# Designing a nanobody against YjcQ

The target is the YjcQ protein from Lysinibacillus: MNKETIEKRKDLRMHLLIHLYEHYFKNKDKARYLRMKTEDIIADSETELAYKYLVDKGFVKNQSTSSITTLIITVDGIDFLESHILN

The starting nanobody, numbered sequentially rather than by an antibody scheme: EVQLVESGGGLVQPGGSLRLSCAASGRTDSTLPDGWFRQAPGKGRELVASILLESSSTYYPDSVEGRFTISRDNAKRMVYLQMNSLRAEDTAVYYCAALAEEDEGVYSWYWGQGTQVTVSS

Predicted structure:
């Protein structure tokens, strides 16, 4: 296991979580959900694994059909990010 | 309709630099990430840089970390990729991409036509 690979996977998870945090707090969508084409997520295996990790950790909730994947940051994900950014 | 046009590709020697530019037109949400992808012959498309507008958080894979820098000029609707210390393995078609709303709150990546970067002595 390469230490650089581990660090880049952690960086990707954080990057994606921050994106969902930013989306959640925009006043564009009352549901706070990000809805994406499922093909855009599964086309890149590292991205797919990063979202799966975030869901399994409880930081993101997802719901997927064959065409649409819906993603939302959870309260646990929000708390995690805010504790790391503010501290 | 979101449209993306890349420029700045070309032939460069190893160790050289190039700056890619991407002009975006159409509707782009201020919270949407922008990115650069590349595709070498016989390989899949690879993310090489991503930037979030609000936080300016960036992501780079190991293959380009420390050599490539993504930046964004929101007033001009431009995204840039500064590529330094280029290597032969960086040879690829480079695509700029934006995540944008397509219909009724569904987001998809929109892609430009691509610009060829060739690193060769």
């Amino acid at each position: 296991m390469n230490k650089e690979t581990i660090e880049k996977r952690k960086d990707l998870r954080m990057h994606l979580l921050i994106h969902l945090y930013e989306h959640y707090f925009k006043n564009k969508d009352k549901a706070r959900y990000l809805r994406m084409k499922t093909e855009d997520i599964i086309a890149d295996s590292e991205t797919e694994l990063a979202y799966k990790y975030l869901v399994d950790k409880g930081f993101v909730k997802n719901q997927s059909t064959s065409s649409i994947t819906t993603l939302i940051i959870t309260v646990d994900g929000i708390d995690f990010l805010e504790s790391h950014i503010l501290n | 309709e979101v449209q993306l046009v890349e420029s700045g590709g070309g032939l460069v020697q190893p160790g050289g630099s190039l700056r890619l530019s991407c002009a975006a037109s159409g509707r782009t949400d201020s919270t949407l990430p922008d990115g650069w992808f590349r595709q070498a012959p016989g390989k899949g498309r690879e993310l090489v840089a991503s930037i979030l507008l609000e936080s300016s958080s960036t992501y780079y894979p190991d293959s380009v970390e420390g050599r490539f820098t993504i930046s964004r000029d929101n007033a001009k609707r431009m995204v840039y990729l500064q590529m330094n210390s280029l290597r032969a393995e960086d040879t690829a078609v480079y695509y700029c991409a934006a995540l944008a709303e397509e219909d009724e709150g569904v987001y998809s990546w929109y892609w430009g036509q691509g610009t060829q970067v060739t690193v060769s002595s």

All structures and binding effects here are computed predictions, so experiments might show something different.

## Step 1: S57R

Binder Ser57, in CDR2, hydrogen-bonded to the target's His15. Compared with the starting design, S57R produced tighter predicted binding and became the running best.

Arginine kept that bond, formed a salt bridge with target Asp11 and lay against Met14, His15 and Ile18. Its long, positively tipped side chain probably suited this mixture of nonpolar surface and negative charge.

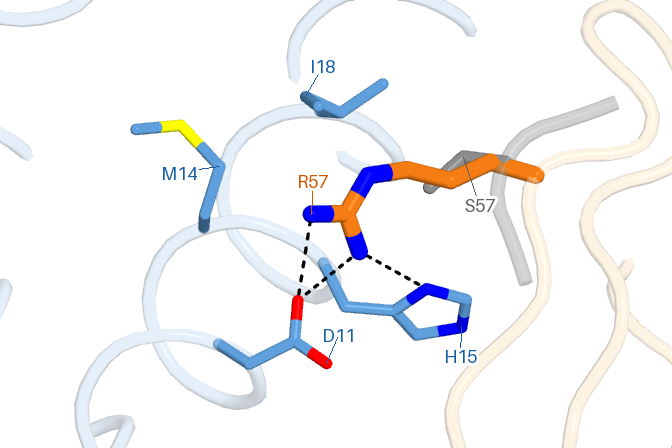
S57R beside target Asp11, Met14, His15 and Ile18, with the old side chain gray, the new one orange and target residues blue. These views use one predicted model apiece and draw its polar contacts as dashes; only those that persist from model to model count as bonds in the text.

## Step 2: L52F and Y59A

In CDR2, Leu52 rested against target His15, Ile18, His19 and Glu22, while Tyr59 covered Asp11, Leu12 and His15. Together, these mutations were a large setback for predicted binding and were discarded.

The binder shifted, Phe52 reached only His15 and Ile18, and Ala59 made no lasting contact. Added bulk at one site or lost packing at the other could have been responsible.

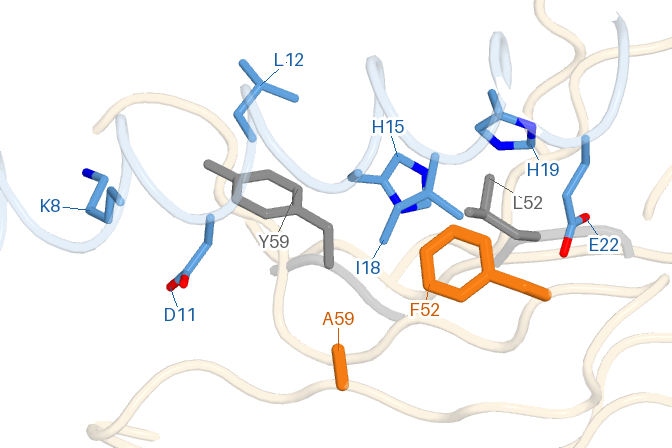
L52F and Y59A with target Asp11, Leu12, His15, Ile18, His19 and Glu22.

## Step 3: S50R

Ser50, in CDR2, touched and hydrogen-bonded to target His15. The S50R variant was predicted to bind less strongly than the running best and was dropped.

Arg50 only grazed His15, and binder Arg57 lost its salt bridge to target Asp11. There was probably too little room here for a long side chain.

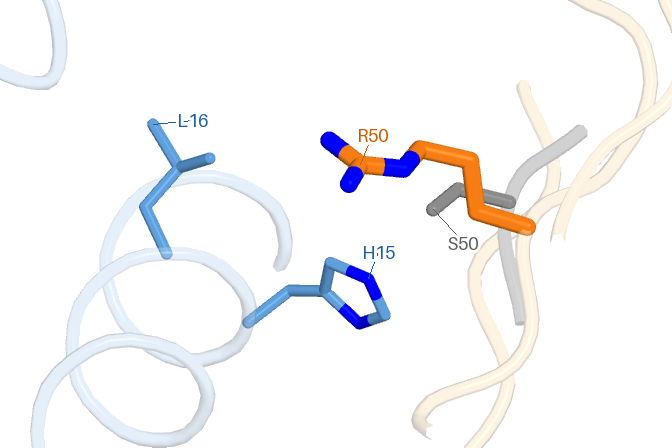
S50R near target His15 and Leu16.

## Step 4: L32E and S56G

Neither Leu32 in CDR1 nor Ser56 in CDR2 touched the target consistently. The variant's predicted affinity was similar to that of the running best, which stayed in place.

Glu32 hydrogen-bonded to target His19 and His23, while Gly56 made no regular contact. New hydrogen bonds may gain little when they merely replace bonds to water.

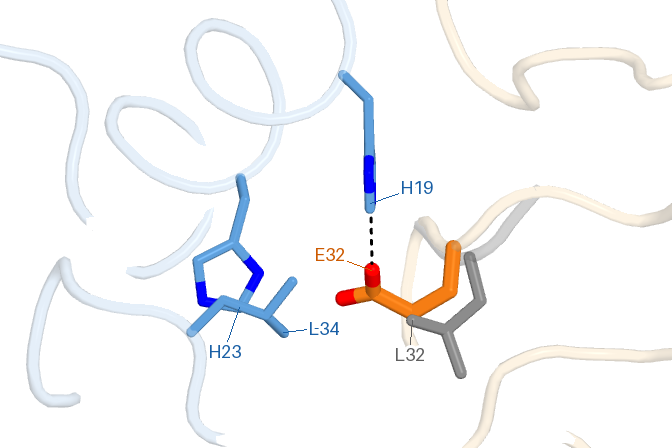
L32E near target His19, His23 and Leu34.

## Step 5: R57I and Y59F

Binder Arg57 paired with target Asp11 and touched Met14, His15 and Ile18, while Tyr59 lay against Asp11, Leu12 and His15. These mutations produced much looser predicted binding than the running best and were not kept.

Ile57 lost hold of the target, and Phe59 settled on Met14, His15 and Ile18, where the arginine had been. Losing the salt bridge plausibly hurt, although removal of the tyrosine hydroxyl may have contributed.

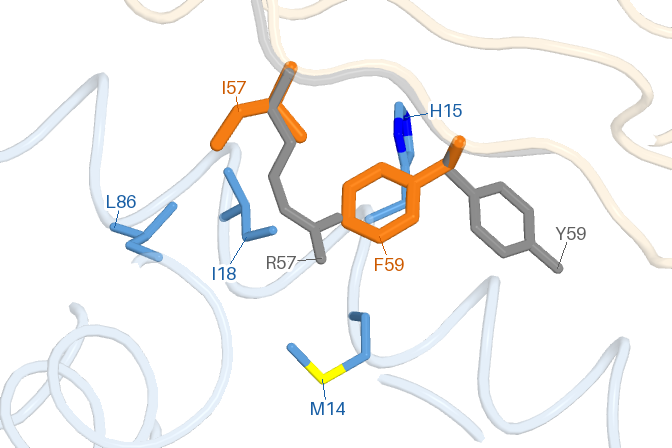
R57I and Y59F near target Met14, His15 and Ile18, with the old binder laid onto the new pose.

## Step 6: Y59R and G105E

Tyr59 covered target Asp11, Leu12 and His15, and Gly105 in CDR3 brushed Arg35. The pair was a setback for predicted binding and was set aside.

Arg59 made a salt bridge with Asp11 and still touched Leu12 and His15, while Glu105 only skimmed target Lys30, Ala31 and Arg35. Binder Leu47 and Asp62 lost their hydrogen bonds to the target. A salt bridge may have been a poor trade for the aromatic ring, though neither mutation was tested alone.

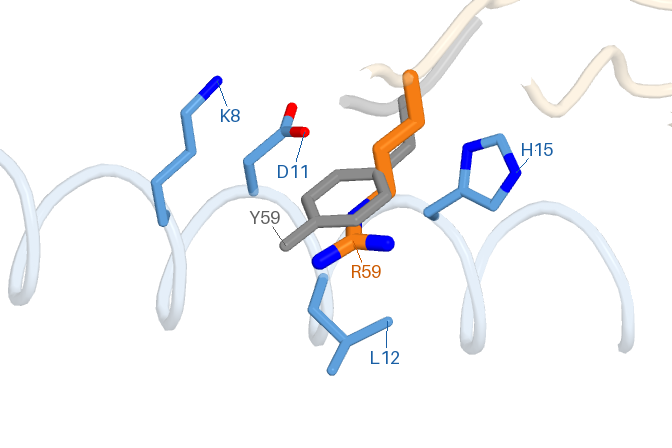
Y59R among target Lys8, Asp11, Leu12 and His15.

## Step 7: L99K and Y107W

In CDR3, Leu99 touched target Leu34 and Met36. Binder Tyr107 leaned on His23 and Leu34, and its backbone paired with those of Arg35 and Lys37. In the model, this variant bound about as strongly as the running best and did not replace it.

Lys99 touched His19 and Met36. Trp107 kept the side-chain contacts and the bond to Arg35, though not to Lys37, suggesting that another large ring could serve here.

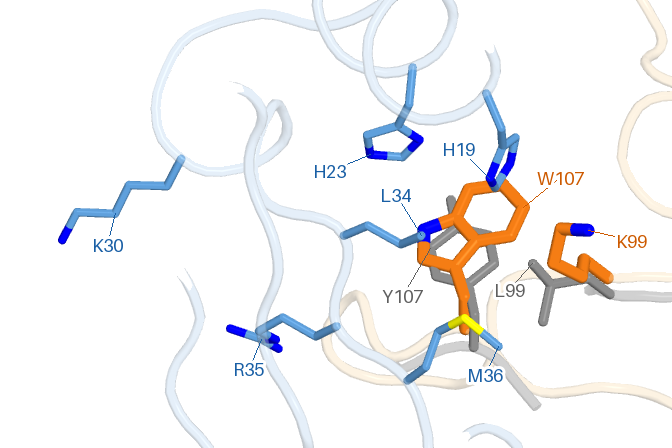
L99K and Y107W with target His19, His23, Leu34, Arg35 and Met36.

## Step 8: L52Y

Binder Leu52 sat against target His15, Ile18, His19 and Glu22. Predicted affinity for L52Y was far below that of the running best, so leucine stayed.

Tyr52 touched only His19, and binder Ser50, Glu54 and Arg57 all lost packing. The ring probably fitted poorly and disturbed the surrounding loop.

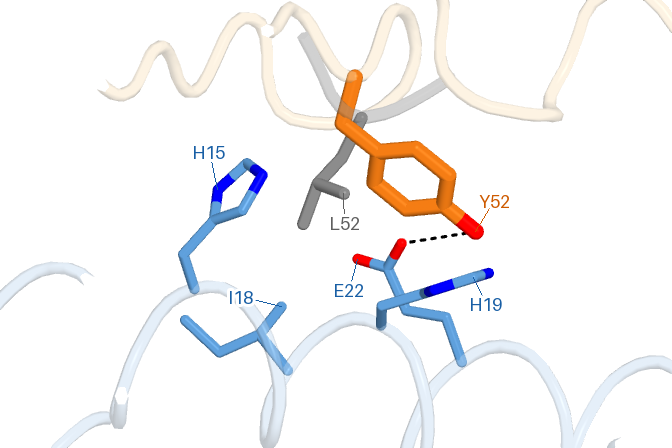
L52Y against target His15, Ile18, His19 and Glu22.

## Step 9: S50Y and Y59F

Binder Ser50 hydrogen-bonded to target His15, which Tyr59 also touched, along with Asp11 and Leu12. The mutations produced much looser predicted binding than the running best and were discarded.

Tyr50 touched His15 without the hydrogen bond, and Phe59 traded Leu12 for Met14. Binder Arg57 lost its bonds to Asp11 and His15. Crowding at position 50 would fit step 3, but Y59F could share the blame.

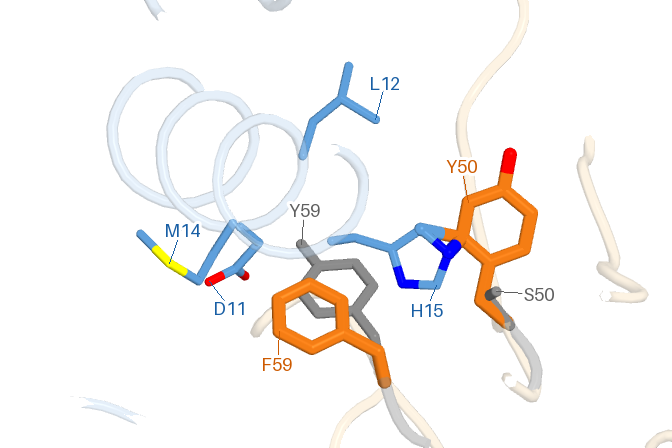
S50Y and Y59F near target Asp11, Leu12, Met14 and His15, with the old binder laid onto the new pose.

## Step 10: L52F and G105L

Leu52 contacted target His15, Ile18, His19 and Glu22, whereas Gly105 only brushed Arg35. This pair was a large setback for predicted binding and was dropped.

Phe52 retained only the histidines, Leu105 touched target Ala31, and binder Arg57 lost its salt bridge. Given L52Y, the ring at position 52 was the likelier cause.

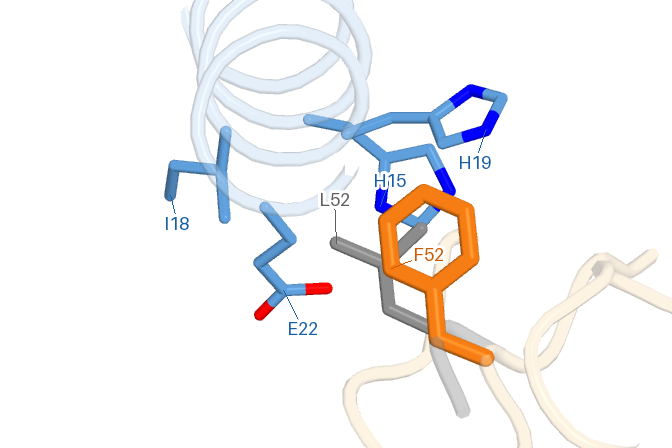
L52F beside target His15, Ile18, His19 and Glu22.

## Step 11: L99S

Binder Leu99 lay against target Leu34 and Met36. The L99S variant was expected to bind about as strongly as the running best, which was retained.

Ser99 had no persistent contact with the target, so the leucine's packing apparently contributed little.

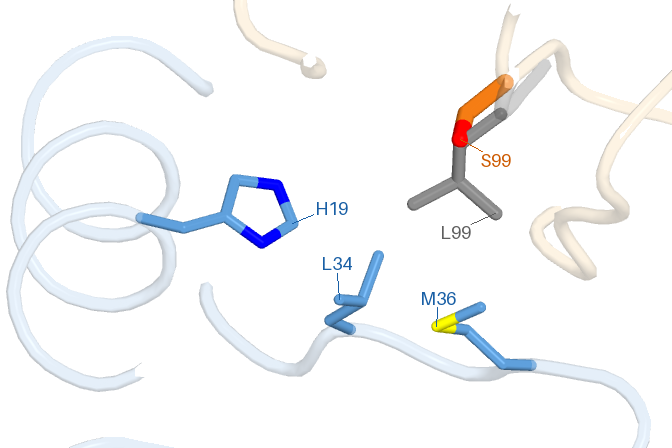
L99S near target His19, Leu34 and Met36.

## Step 12: P33I and E102Y

Pro33 in CDR1 had no stable target contact in the running best, and Glu102 in CDR3 formed a salt bridge with target Lys37. The variant's predicted affinity was far higher, and it became the new running best.

Ile33 reached target His19, and Tyr102 lay along Lys37. In the binder's framework, Phe37 gained contact with target Ala43 and Asp44, and Arg45 hydrogen-bonded to the Ala43 backbone. Broader packing probably outweighed the lost salt bridge, but neither mutation could be credited separately.

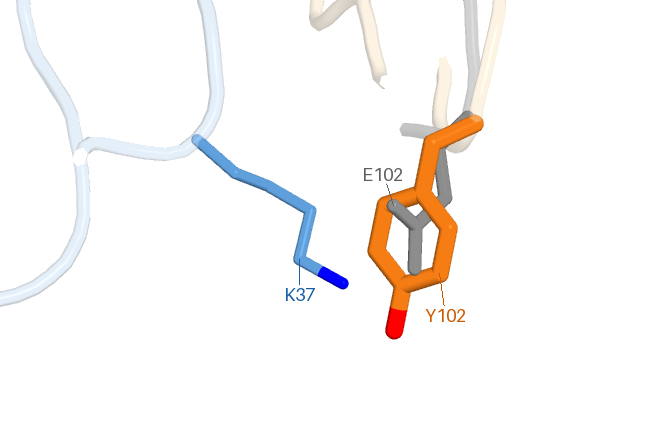
E102Y beside target Lys37.

## Step 13: Y59V and Y102P

Binder Tyr59 spanned target Lys8, Asp11, Leu12 and His15, and Tyr102 touched Lys37. These mutations produced much looser predicted binding than the running best and were not kept.

No reliable bound arrangement emerged. Valine may have been too small to replace the ring, or proline may have distorted CDR3.

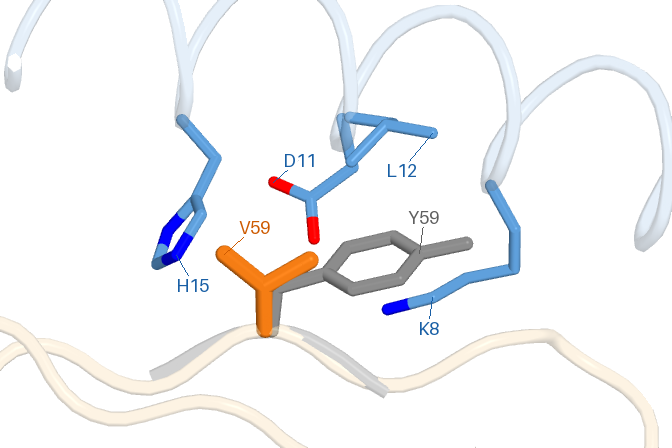
Y59V near target Lys8, Asp11, Leu12 and His15, with the variant laid onto the earlier design's pose.

## Step 14: L52K

Binder Leu52 now rested on target His15, Ile18 and His19. L52K was a large setback for predicted binding and was discarded.

The model could not place this binder with confidence. Burying a charge in a site suited to leucine was probably costly.

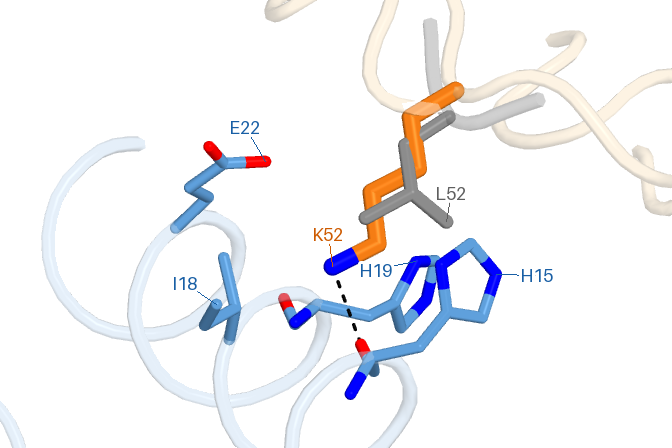
L52K with target His15, Ile18, His19 and Glu22.

## Step 15: S55D and Y107T

Ser55 in CDR2 hydrogen-bonded to target Glu22 through both backbone and side chain. Binder Tyr107 touched His23 and Leu34 and paired with the backbone of Arg35 and Lys37. The variant was predicted to bind less strongly than the running best and was dropped.

Asp55 lost those hydrogen bonds and put a negative charge near Glu22. Thr107 kept the backbone pairing and Leu34 but lost His23. Either repulsion or reduced packing could explain the result.

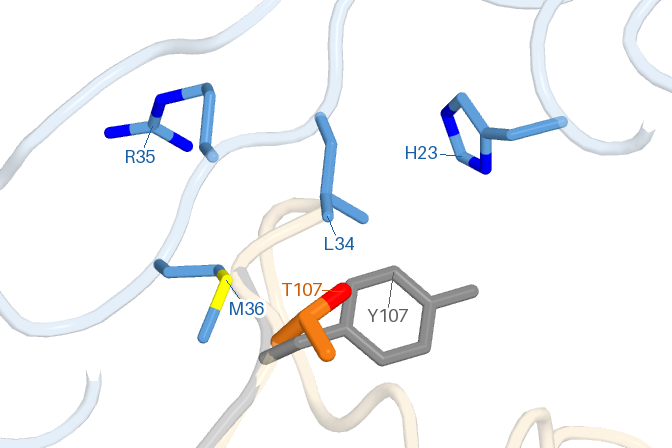
Y107T near target His23, Leu34, Arg35 and Met36.

## Step 16: Y107G

Binder Tyr107 held target His23 and Leu34 with its ring, and Arg35 and Lys37 with its backbone. Predicted affinity for Y107G was far below that of the running best, so tyrosine stayed.

Gly107 made only glancing contacts, the backbone pairing vanished, and the framework lost its hold on target Ala43. The side chain probably helped to steady CDR3 against the target's strand.

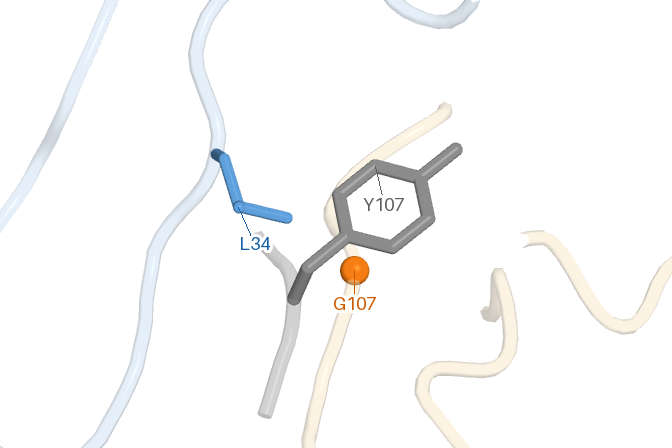
Y107G near target Leu34, with the old binder laid onto the new pose.

## Step 17: Y102N and S108L

Both CDR3 residues touched target Lys37, and Ser108 also hydrogen-bonded to Asp40. The mutations produced roughly equivalent predicted binding, leaving the running best unchanged.

Asn102 hardly reached Lys37, while Leu108 kept that contact but lost the bond to Asp40. Either these interactions mattered little, or new packing by binder Leu99 and Val106 compensated.

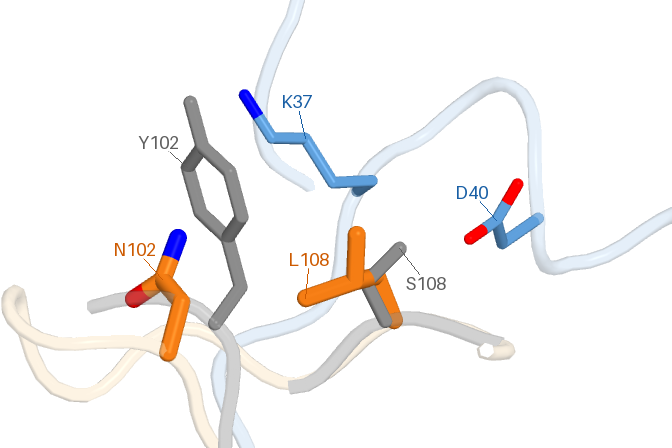
Y102N and S108L beside target Lys37 and Asp40.

## Step 18: L52P

Binder Leu52 touched target His15, Ile18 and His19. L52P was a large setback for predicted binding and was set aside.

Pro52 reached only His15, and framework contacts with target Ala43 and Asp44 disappeared. Proline was probably too short and may have strained the backbone.

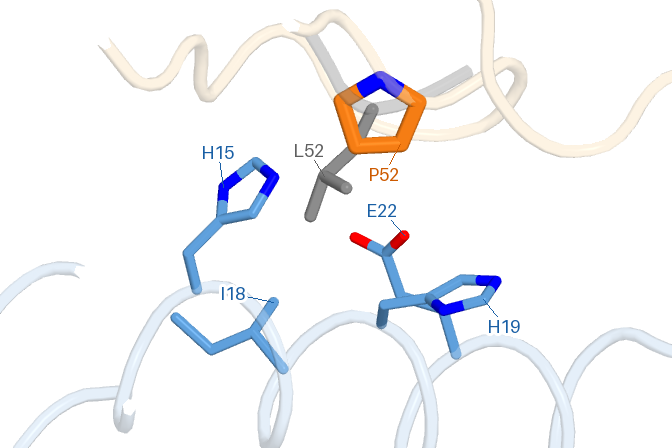
L52P against target His15, Ile18, His19 and Glu22.

## Step 19: V106L

Val106 in CDR3 touched target Arg35 and Met36. The V106L variant was predicted to bind about as strongly as the running best and was not adopted.

Leu106 touched only Arg35, suggesting that the precise fit here mattered little.

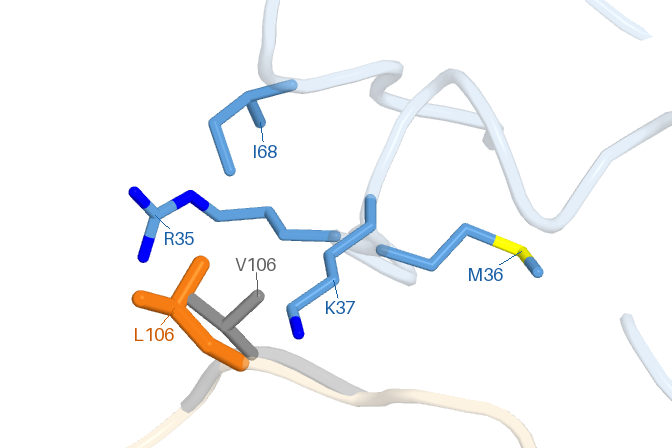
V106L near target Arg35, Met36, Lys37 and Ile68.

## The final design

The best design overall came from step 12. It carried S57R, P33I and E102Y, had a confidently modelled interface and was predicted to bind far better than the start.

Its sequence was: EVQLVESGGGLVQPGGSLRLSCAASGRTDSTLIDGWFRQAPGKGRELVASILLESSRTYYPDSVEGRFTISRDNAKRMVYLQMNSLRAEDTAVYYCAALAEYDEGVYSWYWGQGTQVTVSS

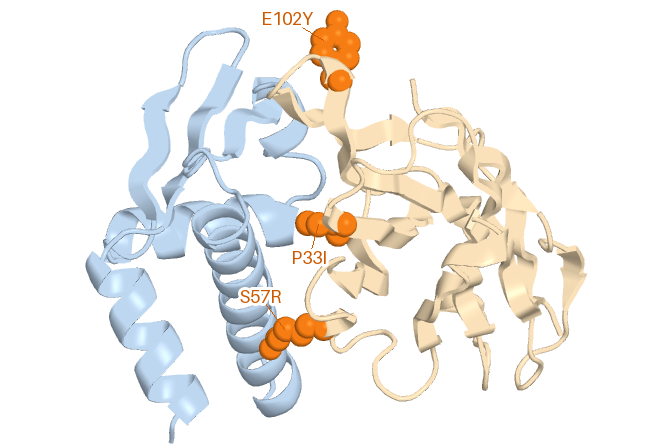
The final complex, with the target pale blue, the binder pale orange and side chains that differ from the start shown as orange spheres.

## What the predictions favored

Against the target helix bearing Asp11, His15, Ile18 and His19, the predictions favored a closely fitted CDR2: a small hydrogen-bonding serine at binder position 50, leucine at 52 and arginine at 57. They disfavored bulk at 50 and aromatic, lysine or proline side chains at 52. Tyrosine at 59 and serine at 55 also looked worth keeping, although their replacements always came with another mutation. An acidic residue facing target Glu22 appeared risky.

Along the target strand from Leu34 to Lys37, the predictions favored backbone pairing supported by a large aromatic residue at binder position 107, and strongly disfavored glycine there. Isoleucine at 33 and tyrosine at 102 were favored as a pair, though the tyrosine appeared replaceable. Binder positions 32, 56, 99, 106 and 108 tolerated the changes tried, and extra hydrogen bonds or salt bridges did not by themselves guarantee tighter predicted binding.